# Tuning an antibody against an ArsR-type helix-turn-helix protein

The starting design is an antibody Fv, a pair of heavy and light variable domains, set against an HTH arsR-type domain-containing protein. All structures and binding effects here are computational predictions, with no experimental measurements behind them.

Target sequence: MFRLLIKVGPEGMLAGEIGDALGVKQNTMSANLSVLTHAGLIRNLREGRSIRYFADMDGVRVLLQFLMEDCCGGRKEMCQPIIEEIACAC

Starting Fv: VH: EVKLEESGGGLVQPGGSMKLSCAASGFTFSKVSMDWVRQSPEKGLEWVAEIFSKSKNYAIHYAESVKGRFTVSRDDSKSSVYLQMNSLRAEDTGIYYCSGITLQYWGQGTLVTVSA VL: QVVLTQSPGIMSASPGEKVTITCSASSSVDEMYWFQQKPGTSPKLWIYSTSNLMSGVPARFRGSGSGTSYSLTISRMEAEDAATYYCQQNGYDYITFGGGTKLEIK

Predicted starting complex, target first:
């Protein structure tokens, strides 16, 4: 779900479009969208009667910063190679 | 990069007609709704019209102030949205913005002046 | 259709001052959107779904409210916050904006 929104880009997707692309029922999709929204990983904006969903890359950055804050535990040699590998994967 | 560029504005007399265009790039235009929003010193921002995507059967809605006089249309093959304005009035004067993807992206605007 | 009334129409604030801009709806709405506009530029979506900041919006901004009463708050005014702010709501088949609040720096 979240990776699908990243691939789509700036236009995002309607809830029905997400469900069709993933073959997921509305109840399951609503629960997953709620979790991702609460985690700050997606944005939702109203489009008429519908909601359009977007990946929130700032939310991803904040989440990664949070996870990495305590990951190293003062042992940068453990985390620094991982950080460098992720950054260079671009 | 999402880009929206309006064109077609200018000076027109009351009762006249004018057609605005908005060219879009940087996203899959056919998947999203598009809006026209205008701005004047007297009224500030005023929504004018919206046209939905093919998945919404190209549904169209107008502000009451323009209904029957303005026609919005789109051409997905040209990634463009249009506003045909007829029976223009002085109160239609303003900057007309093309906006898309739930009002997140805006063009620079095109000035429409309706004056005798 | 829902009419949005913003208050005040114009206000000034000194650096560091708390600023509150209000938006009243003529009938209940589910959520509110806020736009910032500086002279010579297009409006920018600033706050979505009542309380969520768009990317790049400073954390000193806060959106709140429900029903017919909504507000935008700046905890400490900065010179760069001088702009006109518009509230906006989505109706089923229409969109309305507030009249705007021009916020000036003293």
């Amino acid at each position: 779900m979240f990776r699908l929104l990243i691939k789509v880009g700036p236009e995002g997707m309607l809830a029905g479009e997400i469900g069709d692309a993933l073959g997921v029922k509305q109840n399951t999709m609503s629960a997953n969208l709620s979790v991702l929204t609460h985690a700050g990983l997606i944005r939702n904006l109203r489009e008429g009667r519908s909601i359009r969903y977007f990946a929130d890359m700032d939310g991803v950055r904040v989440l990664l910063q949070f996870l990495m804050e305590d990951c190293c535990g003062g042992r940068k040699e453990m985390c620094q190679p991982i950080i460098e590998e992720i950054a260079c994967a671009c | 990069e999402v880009k929206l560029e309006e064109s077609g504005g200018g000076l027109v007399q009351p009762g006249g007609s004018m057609k605005l265009s908005c060219a879009a790039s940087g996203f899959t235009f056919s998947k999203v709704s598009m809006d026209w929003v205008r701005q004047s010193p007297e009224k500030g921002l005023e929504w004018v019209a919206e046209i939905f995507s093919k998945s919404k059967n190209y549904a169209i809605h107008y502000a009451e102030s323009v209904k029957g006089r303005f026609t919005v249309s789109r051409d997905d093959s040209k990634s463009s949205v249009y506003l045909q304005m007829n029976s223009l009035r002085a109160e239609d004067t303003g900057i007309y913005y093309c906006s898309g993807i739930t009002l997140q992206y805006w063009g620079q605007g095109t000035l429409v002046t309706v004056s005798a | 259709q829902v009419v949005l009334t913003q208050s005040p129409g114009i206000m000034s604030a000194s650096p560091g001052e708390k600023v509150t801009i209000t938006c009243s709806a003529s009938s209940s709405v589910d959520e509110m959107y806020w736009f910032q506009q500086k002279p010579g530029t297009s409006p920018k979506l600033w706050i979505y779904s009542t309380s969520n900041l768009m990317s790049g919006v400073p954390a000193r901004f806060r959106g709140s409210g429900s029903g017919t009463s909504y507000s935008l708050t700046i905890s400490r005014m900065e010179a760069e916050d001088a702009a006109t702010y518009y509230c906006q709501q989505n109706g089923y088949d229409y969109i309305t904006f507030g009249g705007g609040t021009k916020l000036e720096i003293k």

Antibody residues carry H: or L: for the heavy or light chain and are numbered sequentially along each chain. Residues without a prefix belong to the target.

The Fv sits across a hairpin, two strands joined by a turn at G48 and R49. CDR-H3 rests against L45 and F54, while H:S33, H:F52 and H:K56 gather around E47. CDR-H1 reaches the neighbouring loop at P10 and E11. On the light chain, L:D30 and L:E31 form salt bridges with R46, and L:Y48 lies against R43 and L45.

Each mutant is made from the best design so far and compared with it.

## What do H:G26L, H:T28R and H:T102Y do together?

This mutant is predicted to bind far more weakly, and it is dropped. In the starting design, H:G26 grazes P10, H:T28 hydrogen-bonds to E11, and H:T102 nestles against L45, E47 and R52. The mutant cannot be placed reliably, so its contacts are unknown. All three replacements are larger and could crowd the interface, but none can be singled out.

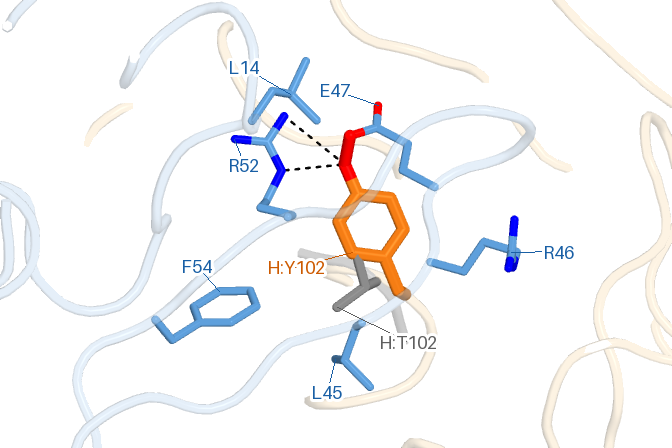
H:T102Y near L45, E47 and R52, with the old side chain gray, the new one orange and target residues blue. The close-ups each come from a single predicted structure, whose polar contacts are dashed; the description keeps to bonds found in a majority of the models.

## How does H:S33A fare?

Predicted affinity decreases, so serine stays. This CDR-H1 residue lies against E47 and hydrogen-bonds to it, and alanine lacks the hydroxyl for a side-chain bond. That loss may matter in these surroundings, though the mutant's pose is too uncertain to confirm it.

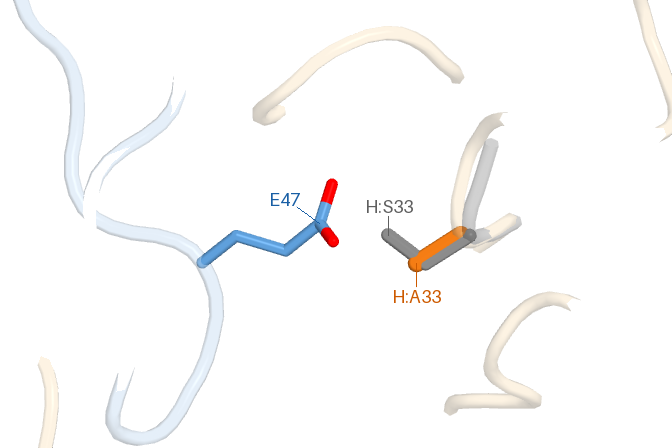
H:S33A beside E47, with the mutant laid onto the earlier design's pose.

## What happens with H:F27Y?

Predicted binding is about the same, and the mutation is not kept. Phenylalanine at this CDR-H1 position only brushes P10 and E11. Tyrosine settles more fully against E11, but its added hydroxyl makes no hydrogen bond to the target.

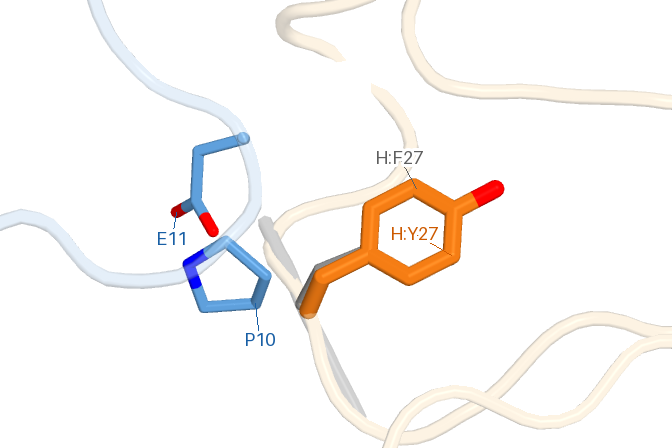
H:F27Y next to P10 and E11.

## Does L:S55G make a difference?

The prediction hardly moves, so the starting design remains the best so far. L:S55 in CDR-L2 hydrogen-bonds to D58, whereas glycine makes only glancing contact. The bond appears dispensable, perhaps because water can satisfy the aspartate just as well.

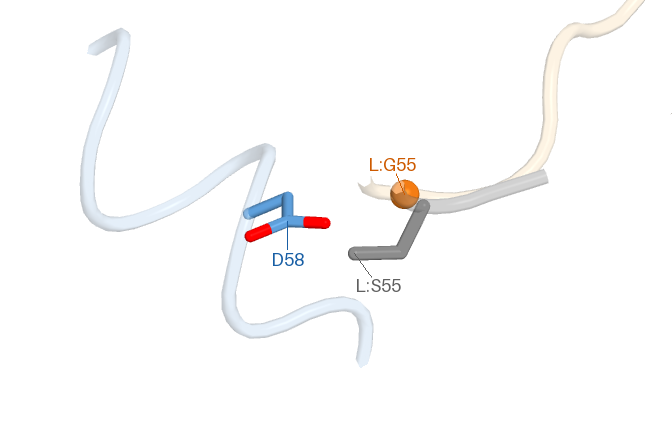
L:S55G beside D58.

## What comes of H:S33D, L:Y48V and L:Y92W?

The trio is expected to be a much weaker binder and is set aside. Originally, H:S33 hydrogen-bonds to E47, the framework residue L:Y48 covers R43 and L45, and L:Y92 in CDR-L3 lies along R49 and hydrogen-bonds to it.

No dependable pose emerges for the mutant. Aspartate could repel E47, valine offers less surface than tyrosine, and tryptophan adds bulk while giving up a hydroxyl. Any of these might contribute.

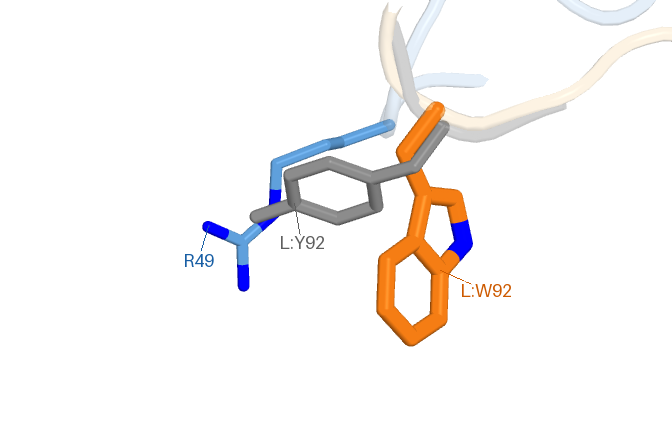
L:Y92W near R49, with the mutant superimposed on the earlier design's pose.

## How does L:S49E compare?

It is predicted to weaken binding and is not adopted. L:S49 in CDR-L2 hydrogen-bonds to the backbone of N44. Glutamate is longer, charged and unable to donate a hydrogen bond, so it may fit poorly this close to the strand. With its pose unresolved, that remains a guess.

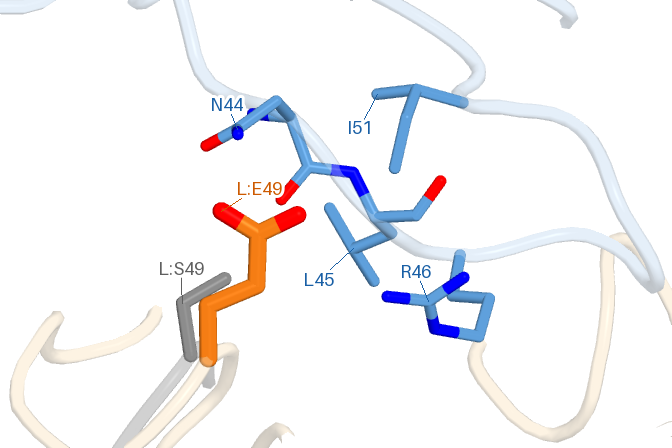
L:S49E near N44, L45 and R46, with the mutant laid onto the earlier design's pose.

## What is the effect of H:S55R, H:L103R and L:G91E?

This mutant is predicted to bind more tightly and becomes the best design so far, carrying all three mutations forward.

H:S55 in CDR-H2 only skims L14 and E17. Arginine extends to the target helix, lying against G16 and E17, hydrogen-bonding to the G16 backbone and forming a salt bridge with D20. The two CDR3 positions previously have no stable contact with the target. Now H:R103 grazes R46 and L:E91 rests against it.

Elsewhere, L:D93 gains a salt bridge with R49, L:N90 bonds to the R46 backbone and H:T28 settles against E11. H:Q104 loses its bond to R43, and L:Y92 no longer lies along R49. Reaching the acidic helix is a plausible source of the gain, but this mutant cannot apportion the credit.

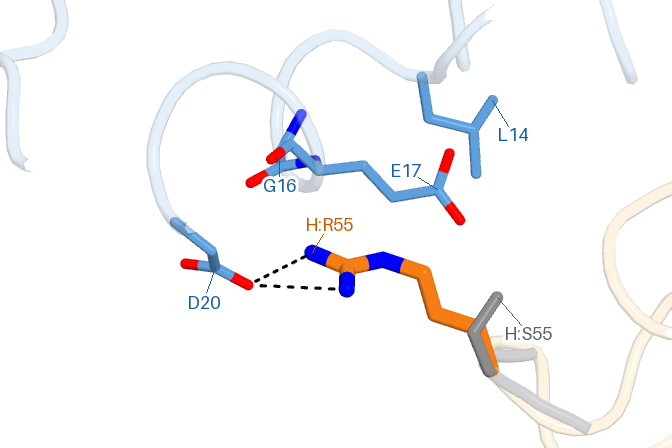
H:S55R with L14, G16, E17 and D20.

## What does H:R55H do?

It comes out behind in the prediction, and arginine stays. Histidine merely brushes L14, giving up the contacts with G16, E17 and D20. H:F27 also loses contact with E11, although H:Q104 regains its bond to R43. Histidine is shorter and mostly neutral, which suggests that this site rewards arginine's reach and positive charge.

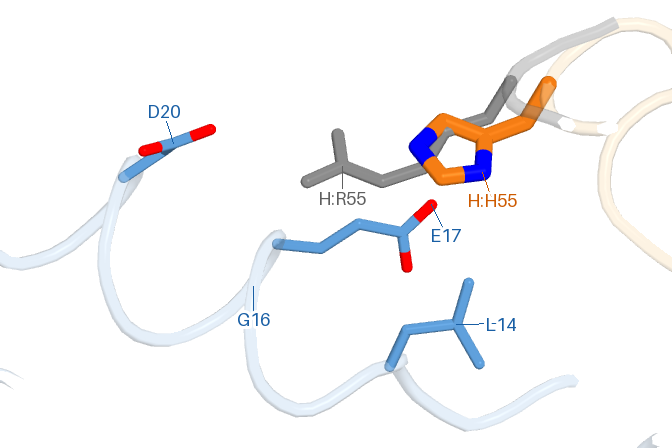
H:R55H with L14, G16, E17 and D20.

## Where does L:Y33H lead?

Predicted affinity increases, and this mutant takes over as the best design so far. The CDR-L1 tyrosine lies against L45 and hydrogen-bonds to the R46 backbone, while histidine only grazes L45. H:Q104 recovers its bond to R43 but leaves F54, H:T102 leaves R52, and L:S49 loses its bond to N44.

These changes, mostly losses, do not explain the gain. The smaller ring may let the Fv settle more comfortably.

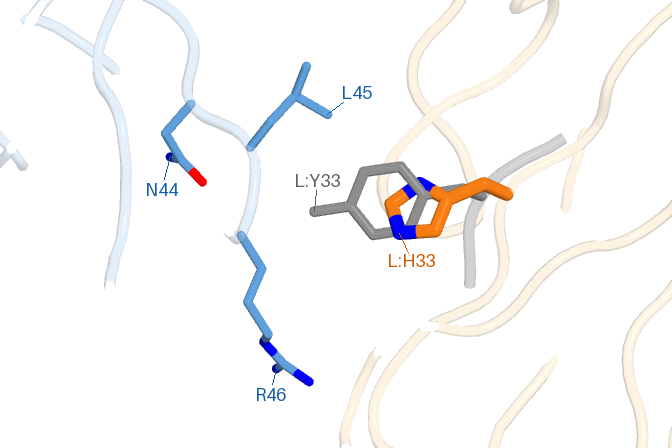
L:Y33H alongside N44, L45 and R46.

## How does H:S33A fare in this background?

The mutation is predicted to strengthen binding and joins the best design so far. Alanine gives up serine's side-chain hydrogen bond to E47, yet keeps the backbone bond and stays snug against that residue. Next door, H:V32 gains contact with R52.

The same mutation came out behind in the prediction when made in the starting design. With the intervening mutations in place, the backbone bond may hold E47 well enough to make the hydroxyl unnecessary.

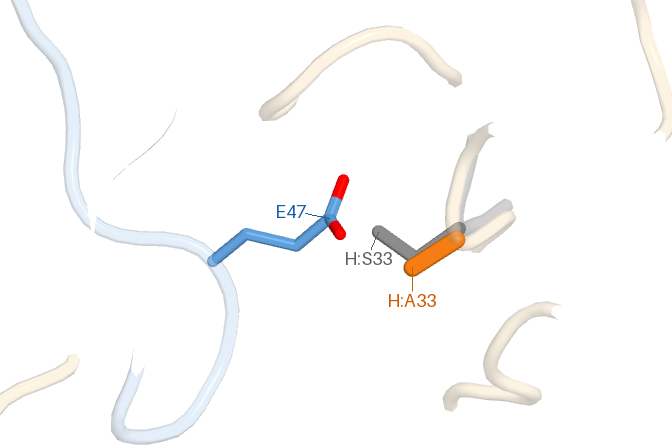
H:S33A beside E47.

## Does L:E91T matter?

Predicted affinity is essentially unchanged, so glutamate is retained. By now this CDR-L3 residue makes only slight contact with R46, and threonine does likewise. Its negative charge seems to contribute little here, even with an arginine nearby.

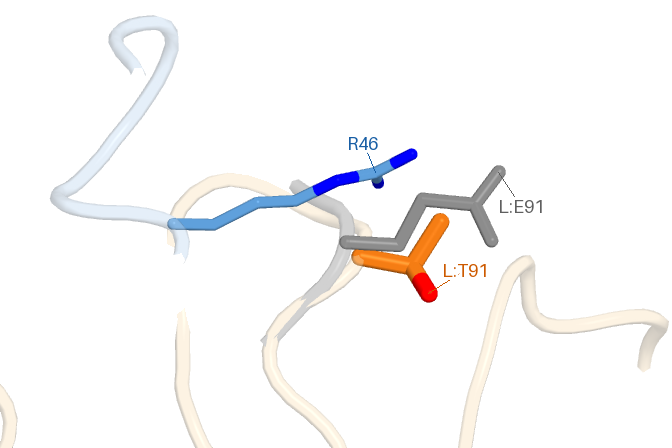
L:E91T near R46.

## What happens with L:H33Y?

Restoring tyrosine is predicted to weaken binding, and histidine stays. Where histidine just skims L45, tyrosine again lies against it and bonds to the R46 backbone. L:N90 also gains contact with R46. The contacts do not account for the result, but histidine is now favored over tyrosine in both directions of the swap.

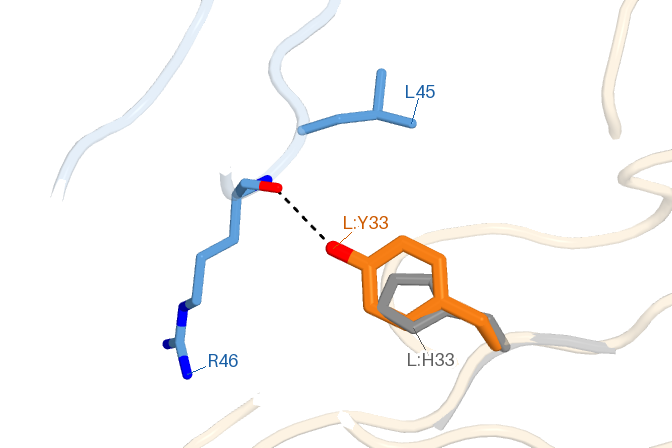
L:H33Y alongside L45 and R46.

## What does H:F52N change?

The mutant is expected to be a weaker binder and is discarded. In CDR-H2, the phenylalanine ring covers E47 and G48, whereas asparagine scarcely reaches E47. H:A33 loses its hold on E47 and H:V32 leaves R52, though H:T102 gains a hydrogen bond to E47.

A glycine leaves the backbone exposed for a flat ring to rest on. H:F52 probably uses that surface and helps seat its neighbours too.

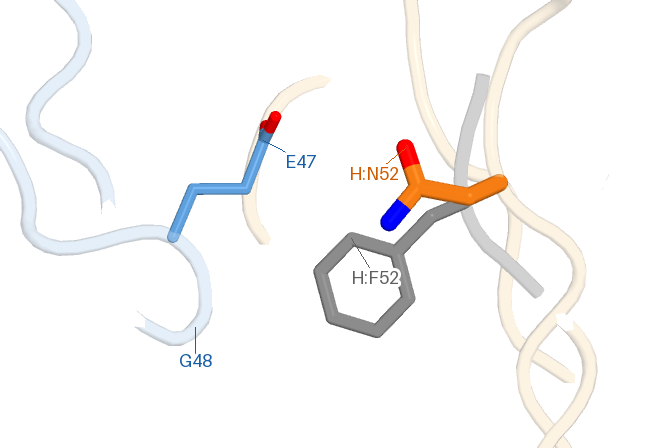
H:F52N near E47 and G48.

## How does H:T102I compare?

The two designs are about level in the prediction, so threonine stays. At this CDR-H3 position it touches L45 and E47. Isoleucine keeps those contacts and spreads to R46, R52 and F54, while H:V32 loses R52. There seems to be room for a slightly larger, nonpolar side chain, but little reward for it.

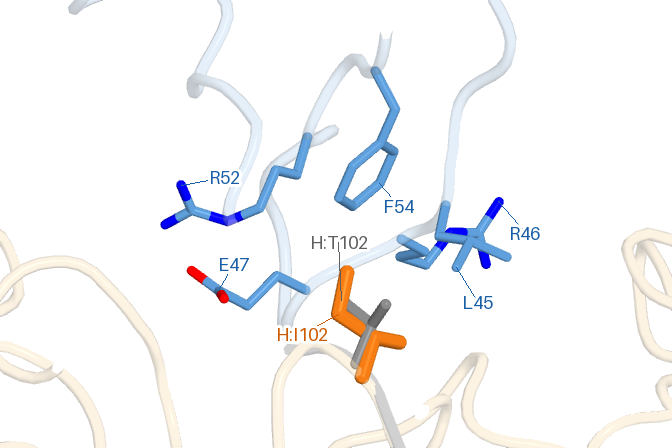
H:T102I among L45, R46, E47, R52 and F54.

## What about H:G26A?

Predicted binding holds steady, and the mutation is not carried forward. Glycine and alanine both just graze P10. At this edge of CDR-H1, an added methyl group apparently has little to engage or disturb.

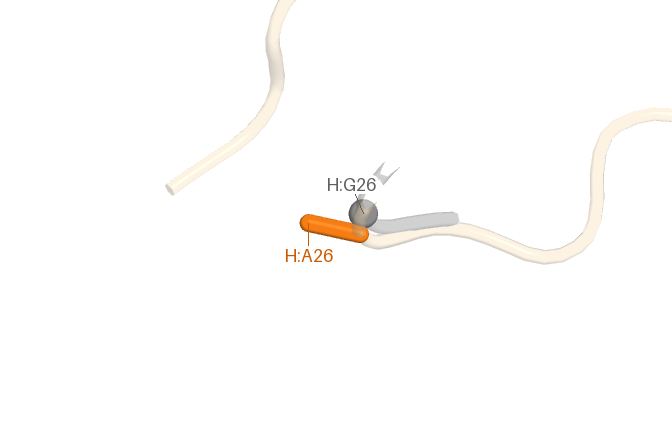
H:G26A, with no target residue close enough to be drawn.

## What do H:F27L, H:V32M and L:H33K do together?

Predicted affinity falls sharply, and none is kept. H:L27 has only a light touch on E11, where phenylalanine rests against it. H:M32 contacts E11 and R52 as valine does. L:K33 skims L45, like histidine, and also brings a positive charge near R46.

The heavy chain loosens: H:V2 leaves P10, H:T28 no longer lies against E11, and H:A33 loses its backbone bond to E47. The light chain gains contacts, including L:L45 with the target's L45, L:N90 with R46, and a salt bridge from L:E91 to R46. A disturbed CDR-H1 may outweigh these gains, but no single mutation can be blamed.

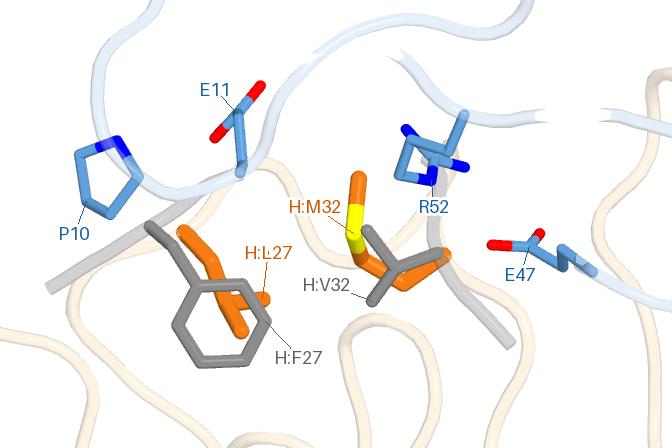
H:V32M and H:F27L near P10, E11, E47 and R52.

## What is the effect of H:F27T?

The mutant is predicted to bind about as tightly, so phenylalanine remains. Threonine keeps the contact with E11 and adds a hydrogen bond to it. Meanwhile, H:T28 loses its backbone bond and close fit with E11. The neighbours seem to trade roles, and an aromatic ring does not appear essential here.

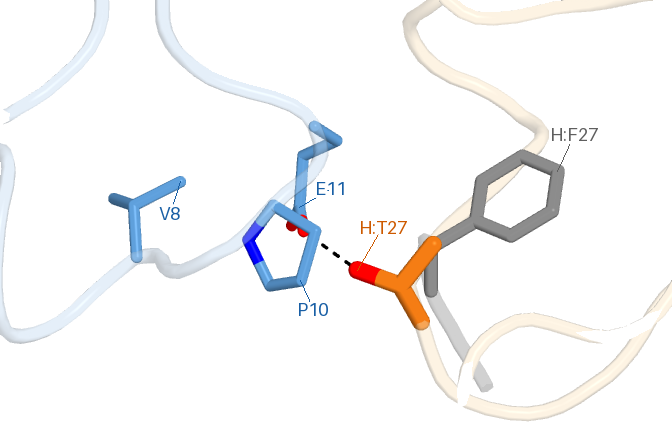
H:F27T near V8, P10 and E11.

## How do H:R55S, L:M54L and L:D93A fare?

Together they come out behind in the prediction and are not adopted. Serine abandons arginine's contacts with G16 and D20 and only brushes L14 and E17. L:A93 loses aspartate's salt bridge with R49, while L:L54 grazes R43 just as methionine does. A new salt bridge between L:E91 and R46 does not compensate.

The lost charge pairs are likely causes, consistent with H:R55H, although their separate effects are unknown.

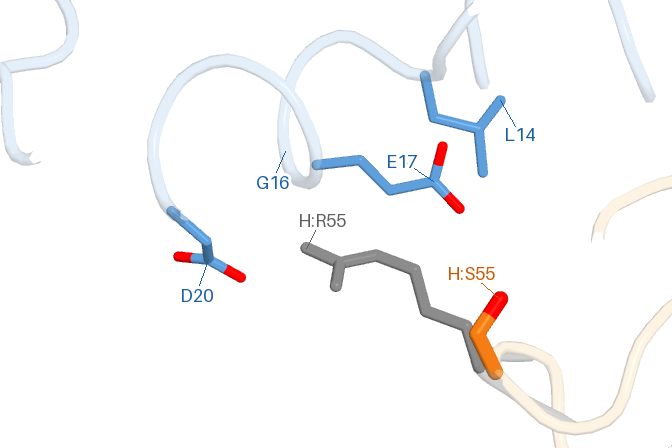
H:R55S with L14, G16, E17 and D20.

## What does this target want from a binder?

The best design overall carries H:S33A, H:S55R, H:L103R, L:Y33H and L:G91E. It is predicted to bind far more tightly than the starting design, with moderate confidence in the modelled interface.

Final Fv: VH: EVKLEESGGGLVQPGGSMKLSCAASGFTFSKVAMDWVRQSPEKGLEWVAEIFSKRKNYAIHYAESVKGRFTVSRDDSKSSVYLQMNSLRAEDTGIYYCSGITRQYWGQGTLVTVSA VL: QVVLTQSPGIMSASPGEKVTITCSASSSVDEMHWFQQKPGTSPKLWIYSTSNLMSGVPARFRGSGSGTSYSLTISRMEAEDAATYYCQQNEYDYITFGGGTKLEIK

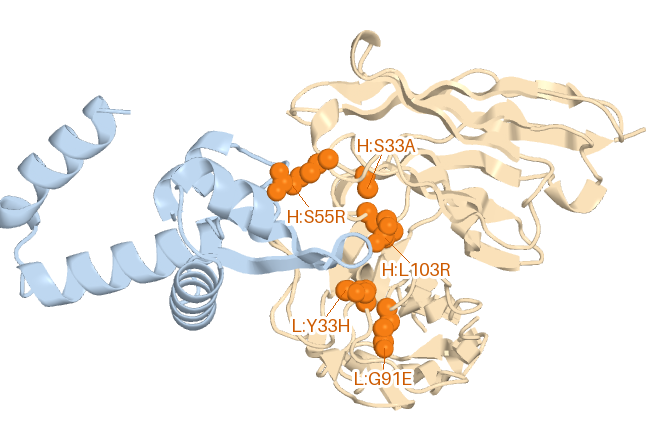
The whole final complex, with the target pale blue, the binder pale orange and side chains that differ from the start as orange spheres.

The predictions favor a binder that cups the hairpin and reaches the adjacent helix. The clearest preferences are an aromatic ring at H:52 over E47 and G48, a long, positive arginine at H:55 for G16, E17 and D20, and histidine over tyrosine at L:33. Beside E47, H:33 suits a small residue, with alanine favored only once the other mutations are present.

The modelled interface also relies on H:I101 against P10, E11 and F54, threonine or isoleucine at H:102 against L45, and H:Q104 and L:Y48 beside R43. H:T28 supplies hydrogen bonds to E11, and the acidic L:D30 and L:D93 pair with R46 and R49. Most of these positions are not tested alone. H:26, H:27, L:55 and L:91 tolerate the single substitutions tried.

The predictions argue against shortening H:R55, replacing the H:F52 ring with a small polar group, or putting glutamate at L:49 in the starting design. They also caution against enlarging several interface residues at once, and against choosing a side chain simply because it makes more contacts.